Nanobody substitutions against a DUF433 domain-containing protein

The target was a DUF433 domain-containing protein from a Candidatus Woesearchaeota archaeon.

Target sequence: MQQKIKQFKRITINPRIMVGKPVIKGTRIPVYVVLNMLGEGCDYNEIMKTYPDIKKEDILESLKFAAQFTNFEEIAV

Starting nanobody, numbered sequentially along the chain: QVQLQESGGGLVQPGGSLRLSCSASGSVSSITFMGWYRQALGKQRELVANISSDGFPAYIDSVKGRFTISRDNAKNMVYLQMNSLKPEDTAVYFCNALRYDLETDELLGDYWGQGTQVTVSS

Structure prediction before any mutation:
């Protein structure tokens, strides 16, 4: 099974930082933090108030990044 | 410059626990990530856990749920609580600190401790 990973301009993946977990570019904030805040019911304004370096586009790209994994034929759980 | 000193290694039985500590001194305000690597005999050094200066952790899959990384910014300390230890966790554990430019993706500083031996054996 071949997995195709779309490249995301606002997300950094580097094996030396955060164990290679995706991080919002230009910040120390992992994508999972943003996704967890959305899952807890935070809106975009609350996220940007908490992390002022995060822009709305970063949040939208985090959602697109996560959506990529739900579109794979096989996902390890 | 940044100096790192590890402590807390030792010999434990399988299923046991250890807590590693890393003390950072020097120019610590510019550190963006700290973490723990390990190197088993004859193997390459591998990243085990990272924590950002904001306190967000990440782990490799084989230690997730067993190891907890944490930090105390007031004391410039990073800890690795290792529970349910297995023989495969046997390694020298190294503290690492990165000064990383998040805008340019440049590594500006890469600092290491001397390592502390963790041995898990029956």

All structures and binding effects here were inferred by computation, not observed.

1. Y100F changed the binder's CDR3 Tyr100, which hydrogen-bonded to target Asn14 and lay against Ile17. The candidate was predicted to stick about as well as the starting design, which remained the running best. Phe100 kept the Ile17 contact but lost the hydrogen bond, suggesting that the hydroxyl was dispensable in this setting.

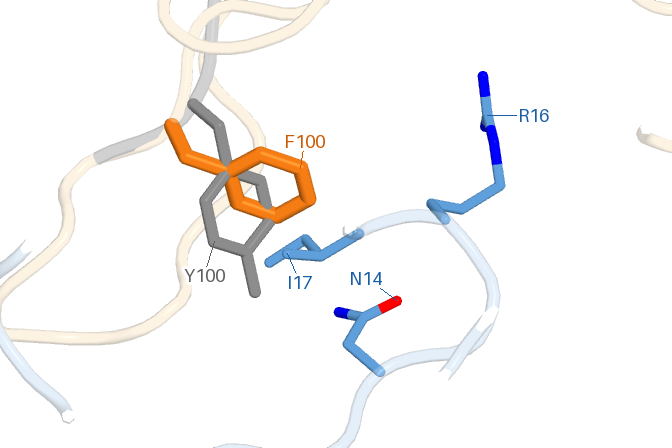
Y100F, with the old side chain gray, the new one orange, and target Asn14, Arg16 and Ile17 blue. Here and below, any dashes link polar atoms that lie close in one sampled model; the description keeps to bonds found in a majority of the models.

2. S52R/L102Y/D110N changed CDR2 Ser52, which grazed target Met18 and Arg28; CDR3 Leu102, which contacted Gly26, Thr27 and Arg28; and CDR3 Asp110, salt-bridged to Arg16. Together they greatly weakened the predicted interaction and were dropped. No reliable pose emerged. Adding positive charge and removing an acid near target arginines may have been unfavorable.

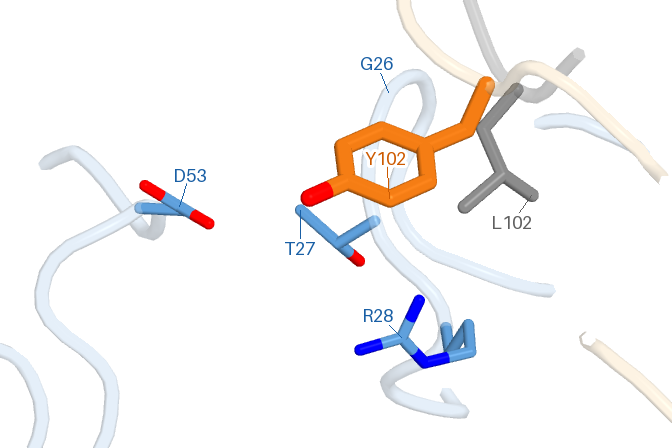
L102Y overlaid on the earlier design's pose, near target Gly26, Thr27 and Arg28.

3. Evaluated F33Y/Y59I/E103D. CDR1 Phe33 rested on target Ile17 and Met18, CDR2 Tyr59 brushed Val19 and Lys21, and CDR3 Glu103 brushed Lys25 and Gly26. This candidate was predicted to bind more strongly and became the running best. Tyr33 and Ile59 made much the same contacts as before, and Asp103 made no lasting ones. Binder Leu47 and Asn50 now reached target Arg16, which may have helped, but no single substitution could be credited.

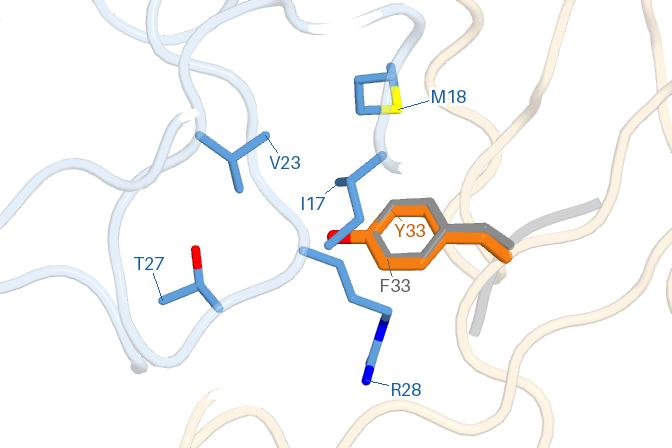
F33Y beside target Ile17, Met18 and Arg28.

4. L102S shortened the CDR3 leucine lying against target Gly26, Thr27 and Arg28. Introduced into the running best, it produced a predicted gain in binding and was carried forward. Ser102 hydrogen-bonded to the backbone of target Gly26 and Thr27. Binder Tyr33, Asp105 and Leu107 picked up target Arg28, Asn14 and Arg16, respectively, while Tyr100 lost its bond to Asn14. A polar residue probably suited this stretch of backbone better and let CDR3 resettle.

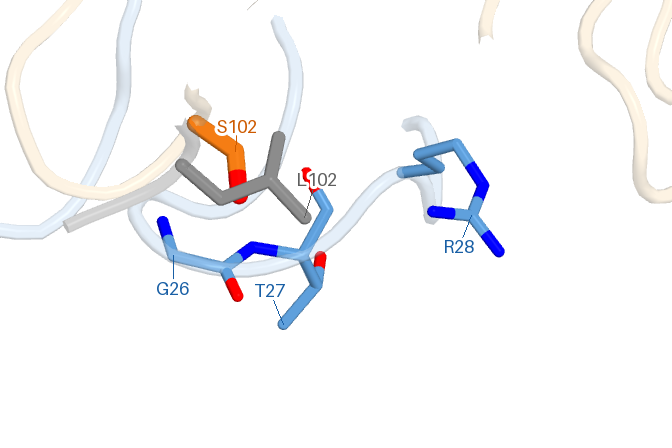
L102S beside target Gly26, Thr27 and Arg28.

5. Y100F was tried in the new background, where binder Tyr100 touched only target Ile17. The candidate was predicted to stick far worse than the running best and was dropped. Phe100 still met Ile17, but binder Ser102 lost hydrogen bonds to the target's Gly26 and Thr27 backbone. Given candidate 1, the hydroxyl's value apparently depended on its surroundings, perhaps through the shape of CDR3.

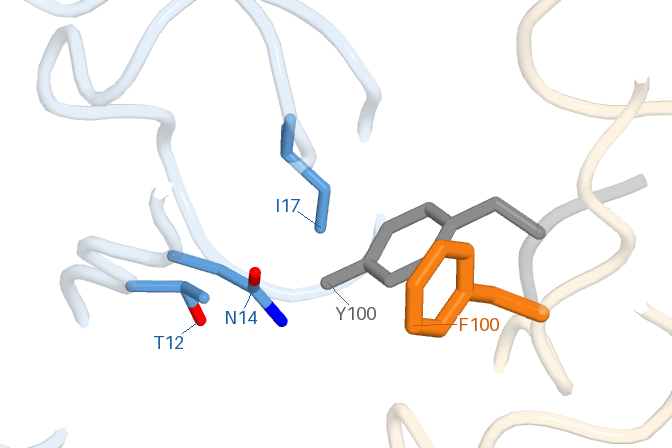
Y100F near target Thr12, Asn14 and Ile17.

6. D54Y/P57L/S102Y replaced CDR2 Asp54, salt-bridged to target Arg28; CDR2 Pro57, whose backbone bonded to Tyr32; and CDR3 Ser102, bonded to Gly26 and Thr27. The set severely weakened the modelled interaction and was not kept. The binder could not be placed with confidence. Lost charge pairing, a looser CDR2 or crowding at 102 could each have contributed.

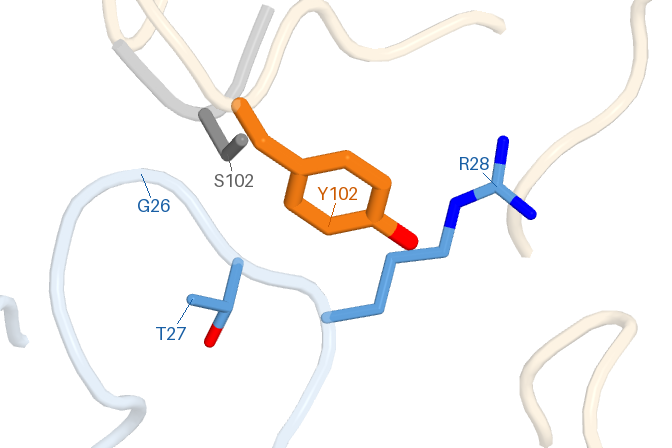
S102Y near target Gly26, Thr27 and Arg28.

7. Evaluated F56L/P57Y/D105Q. CDR2 Phe56 sat against target Ile29, Pro30, Val33 and Tyr51, neighboring Pro57 bonded to Tyr32, and CDR3 Asp105 met Thr12 and Asn14. Predicted binding was much weaker, so the running best stood. With no dependable pose, one could only suspect that changing both the ring and the rigid proline disturbed CDR2's fit to this hydrophobic patch.

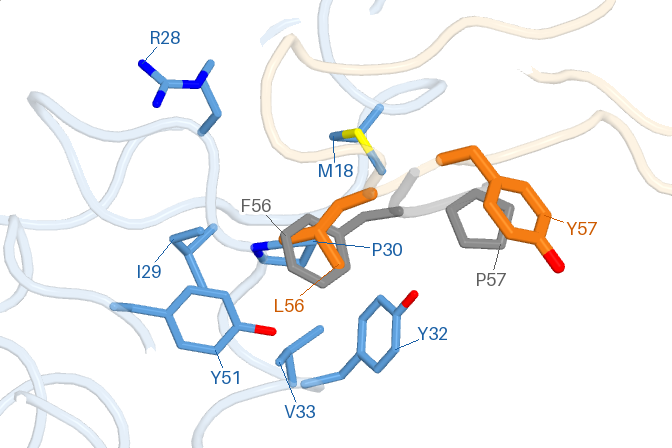
F56L and P57Y near target Ile29, Pro30, Tyr32, Val33 and Tyr51.

8. Y33F/S52N/D103E changed binder Tyr33, against target Ile17, Met18 and Arg28; Ser52, against Arg28; and Asp103, at the fringe of Lys25 and Gly26. The combination produced a loss in predicted binding and was set aside. Phe33 kept its partners, and Asn52 and Glu103 bonded to the backbone of target Arg28 and Gly26, respectively. However, binder Phe56 left Ile29 and Ser102 loosened from Gly26, so the new bonds may have come at the expense of existing contacts.

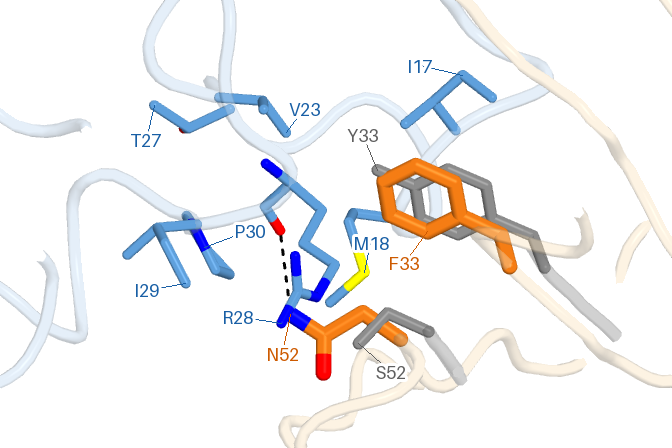
Y33F and S52N near target Ile17, Met18, Arg28 and Ile29.

9. D54W/F56Y/L107F changed binder Asp54, paired with target Arg28; Phe56, on the patch around Pro30; and CDR3 Leu107, against Arg16. The candidate was expected to stick much less well than the running best and was dropped. Trp54 lay on target Arg28, Ile29 and Tyr51, Tyr56 added a hydrogen bond to Tyr51, and Phe107 reached Ile17. That extra surface apparently did not repay the lost salt bridge and the lost packing of binder Tyr37 and Leu98 on target Arg16.

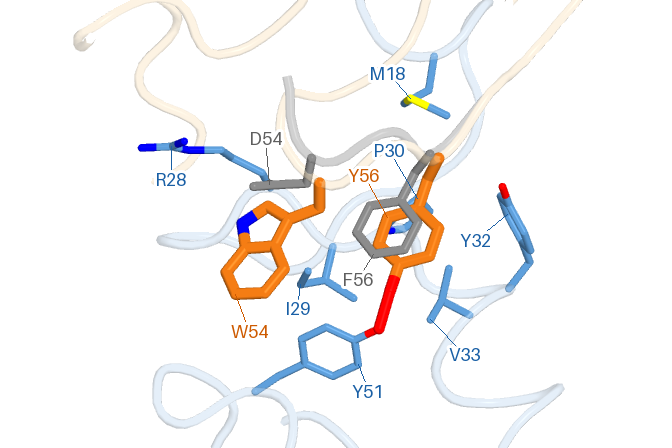
F56Y and D54W near target Arg28, Ile29, Pro30 and Tyr51.

10. S102Q lengthened the binder serine bonded to target Gly26 and Thr27. It left the predicted interaction essentially alone, and Ser102 stayed. Gln102 kept the main-chain bond to Gly26 and lay against both residues, but lacked serine's additional hydrogen bonds. Polarity and backbone placement therefore seemed to matter more than those bonds or small size.

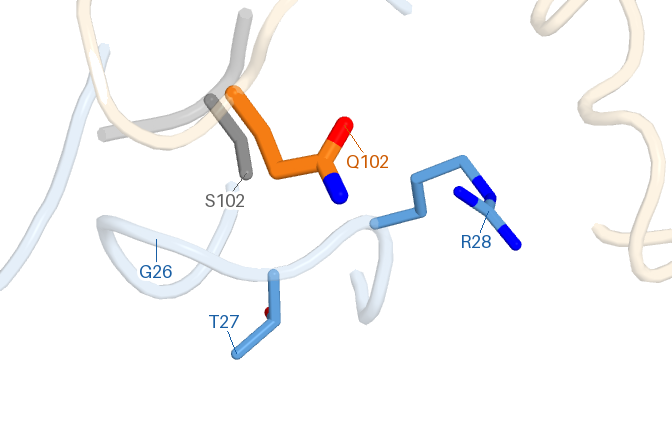
S102Q beside target Gly26, Thr27 and Arg28.

11. Evaluated N50P. CDR2 Asn50 hydrogen-bonded to the backbone of target Arg16, Met18 and Val19. This binder was predicted to bind far more weakly and was not retained. Pro50 touched Met18 and Val19 without hydrogen-bonding, and binder Ile60 lost Val19. Proline probably left the target's backbone without a polar partner and may have distorted the binder's strand.

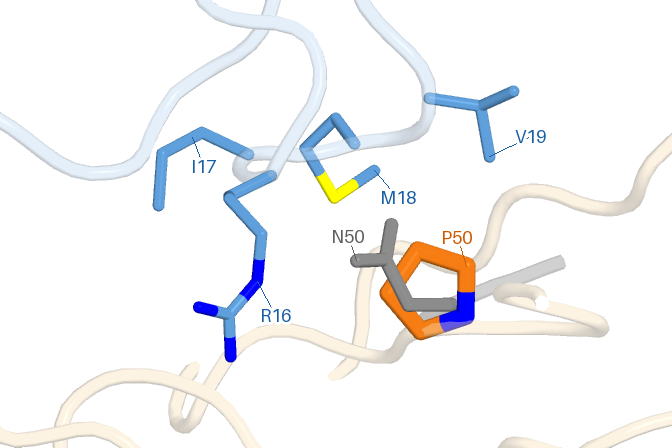
N50P beside target Arg16, Ile17, Met18 and Val19.

12. T32D/N50D/G109A changed CDR1 Thr32, against target Arg28; Asn50, bonded to the backbone of Arg16, Met18 and Val19; and CDR3 Gly109, which had no stable target contact. The set produced a predicted gain in binding and became the running best. Asp32 formed a salt bridge with Arg28, Asp50 retained the Met18 and Val19 bonds, and Ala109 stayed off the target. Added negative charge plausibly suited this arginine-bearing surface, although the substitutions were not tested separately.

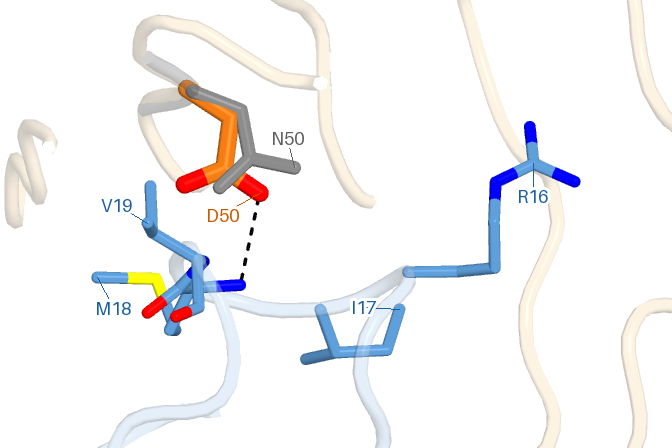
N50D beside target Arg16, Ile17, Met18 and Val19.

13. Y33F/D50N/D110E changed binder Tyr33, on target Ile17, Met18 and Arg28; Asp50, bonded to Met18 and Val19; and Asp110, paired with Arg16. The candidate was predicted to stick far worse than the running best and was dropped. Each new residue kept its predecessor's contacts, so these did not explain the decline. Binder Asn96 lost its hydrogen bond to target Arg16 and Tyr37 its packing there, perhaps because the longer Glu110 shifted the arginine.

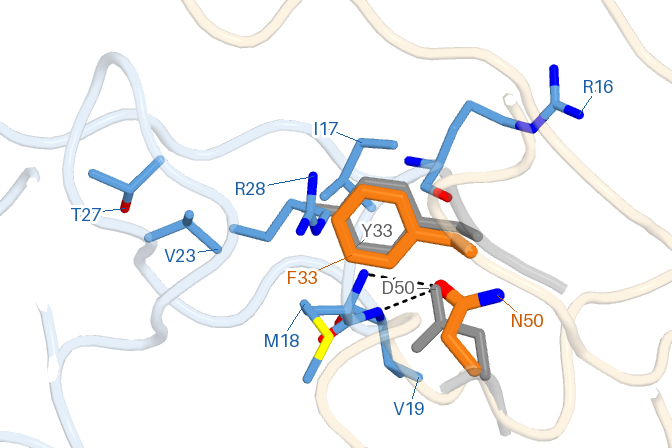
Y33F and D50N near target Arg16, Met18, Val19 and Arg28.

14. L98A trimmed the CDR3 leucine resting on target Arg16. It sharply weakened the computed interaction, so Leu98 stayed. Ala98 hardly reached the arginine, and binder Tyr37 also stopped packing against it. Leucine probably supplied a nonpolar wall for the arginine's long side chain.

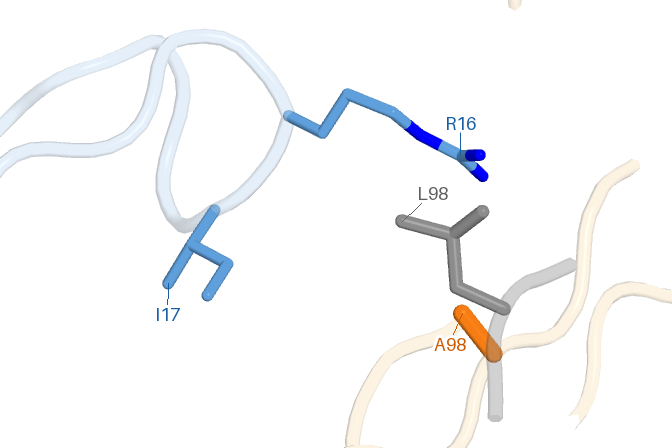
L98A beside target Arg16 and Ile17.

15. Evaluated Y33I/F56M/A58T. Binder Tyr33 covered target Ile17, Met18 and Arg28, Phe56 occupied the Pro30 patch, and CDR2 Ala58 met Met18, Val19 and Lys21. Predicted binding fell far below the running best, which stood. No trustworthy pose was found. Removing aromatic rings while enlarging a close-fitting alanine may have spoiled the fit.

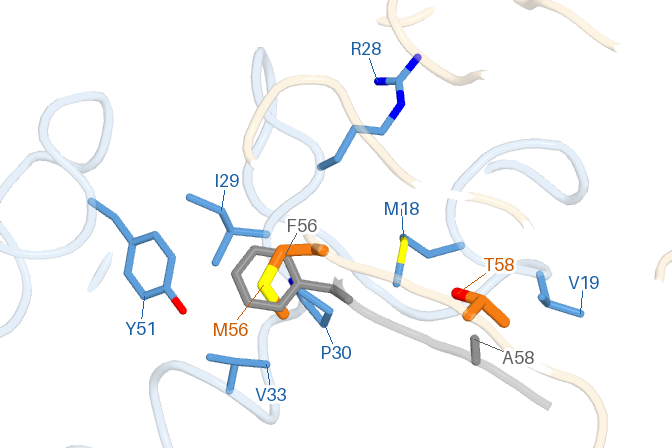
F56M and A58T near target Met18, Val19, Pro30 and Tyr51.

16. Y33F/F56M/S102G changed binder Tyr33, on target Ile17, Met18 and Arg28; Phe56, on the Pro30 patch; and Ser102, against Gly26 and Thr27. Together they produced a predicted loss in binding and were not adopted. Phe33 and Met56 kept the same partners, while Gly102 held only the main-chain bond to Gly26. Lost packing or extra flexibility at 102 may have contributed.

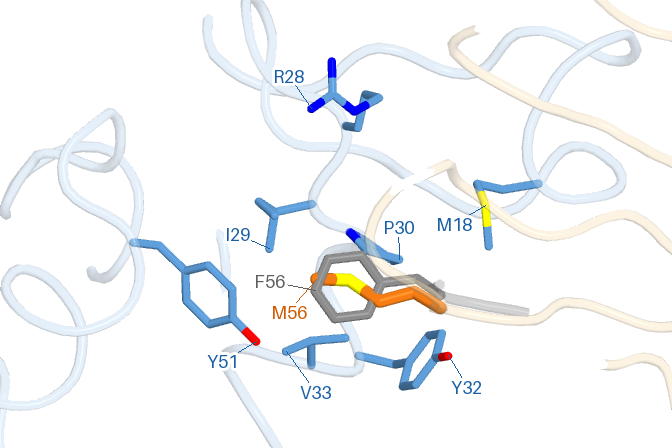
F56M near target Ile29, Pro30, Val33 and Tyr51.

17. Y33L/S52G/D105I changed binder Tyr33, on target Ile17, Met18 and Arg28; Ser52, on Arg28; and Asp105, which touched Thr12 and bonded to Asn14. The candidate was predicted to stick much worse than the running best and was dropped. Leu33 kept only Ile17, Gly52 grazed Met18, and Ile105 gained Ile17 but lost the hydrogen bond. Binder Ser53 and Asp54 released target Arg28, and new contacts to it from Tyr100 and Ser102 apparently could not compensate.

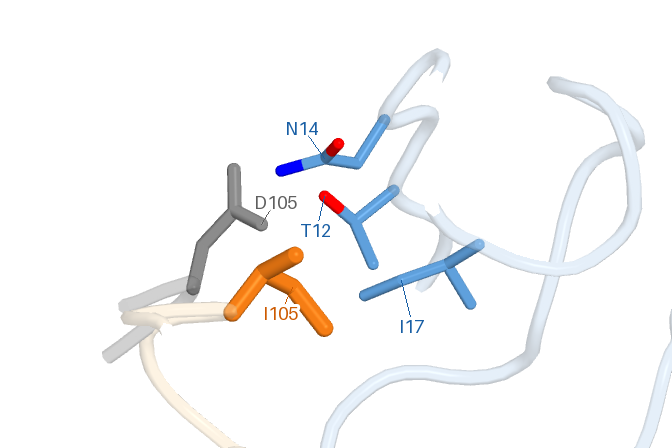
D105I beside target Thr12, Asn14 and Ile17.

18. D54W/A58R/Y100G replaced binder Asp54, paired with target Arg28; Ala58, against Met18, Val19 and Lys21; and Tyr100, on Ile17. The set greatly weakened the predicted interaction and was discarded. The pose was uncertain. Arginine may have been too large and too positive beside target Lys21, compounding the removal of an acid and a ring.

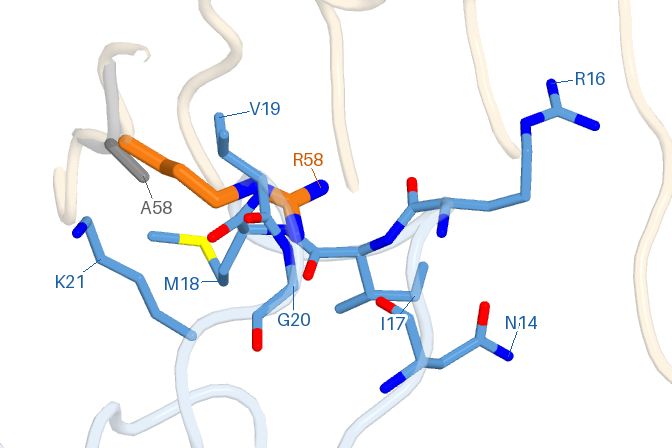
A58R overlaid on the earlier design's pose, near target Met18, Val19 and Lys21.

Candidate 12 was the best overall, carrying T32D/F33Y/N50D/Y59I/L102S/E103D/G109A. It had a confidently modelled interface and was predicted to bind far better than the starting design.

Final sequence: QVQLQESGGGLVQPGGSLRLSCSASGSVSSIDYMGWYRQALGKQRELVADISSDGFPAIIDSVKGRFTISRDNAKNMVYLQMNSLKPEDTAVYFCNALRYDSDTDELLADYWGQGTQVTVSS

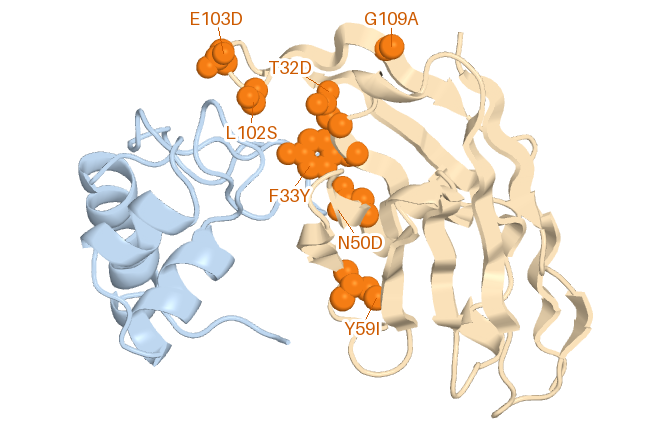
The final complex, with the target pale blue, the binder pale orange, and side chains that differ from the start as orange spheres.

The predictions favored a binder that surrounded the target's Arg16 and Arg28 with acids, polar groups and nonpolar support. Arg16 was held by binder Asp110, Asn96 and Tyr37, with Leu47, Leu98 and Leu107 alongside. Arg28 was held by binder Asp32, Asp54 and Ser53, with Tyr33 and Ser52 against it.

Elsewhere, they favored tyrosines at binder positions 33 and 100 over target Ile17, and Phe56, next to Pro57, on the Ile29, Pro30, Val33 and Tyr51 patch. The target's backbone suited polar partners: Asp50 at Met18 and Val19, and serine or glutamine at 102 beside Gly26 and Thr27. Small Ala58 fitted against target Val19, and Asp105 bonded to Asn14.

The clearest single substitutions to avoid were N50P, L98A and, in the later background, Y100F. Removing acids near the target's arginines, adding arginine to the binder, enlarging position 58 and placing tyrosine at 102 were also disfavored, though only seen in combinations. New contacts were generally not predicted to help when they came with a weaker hold on Arg16 or Arg28.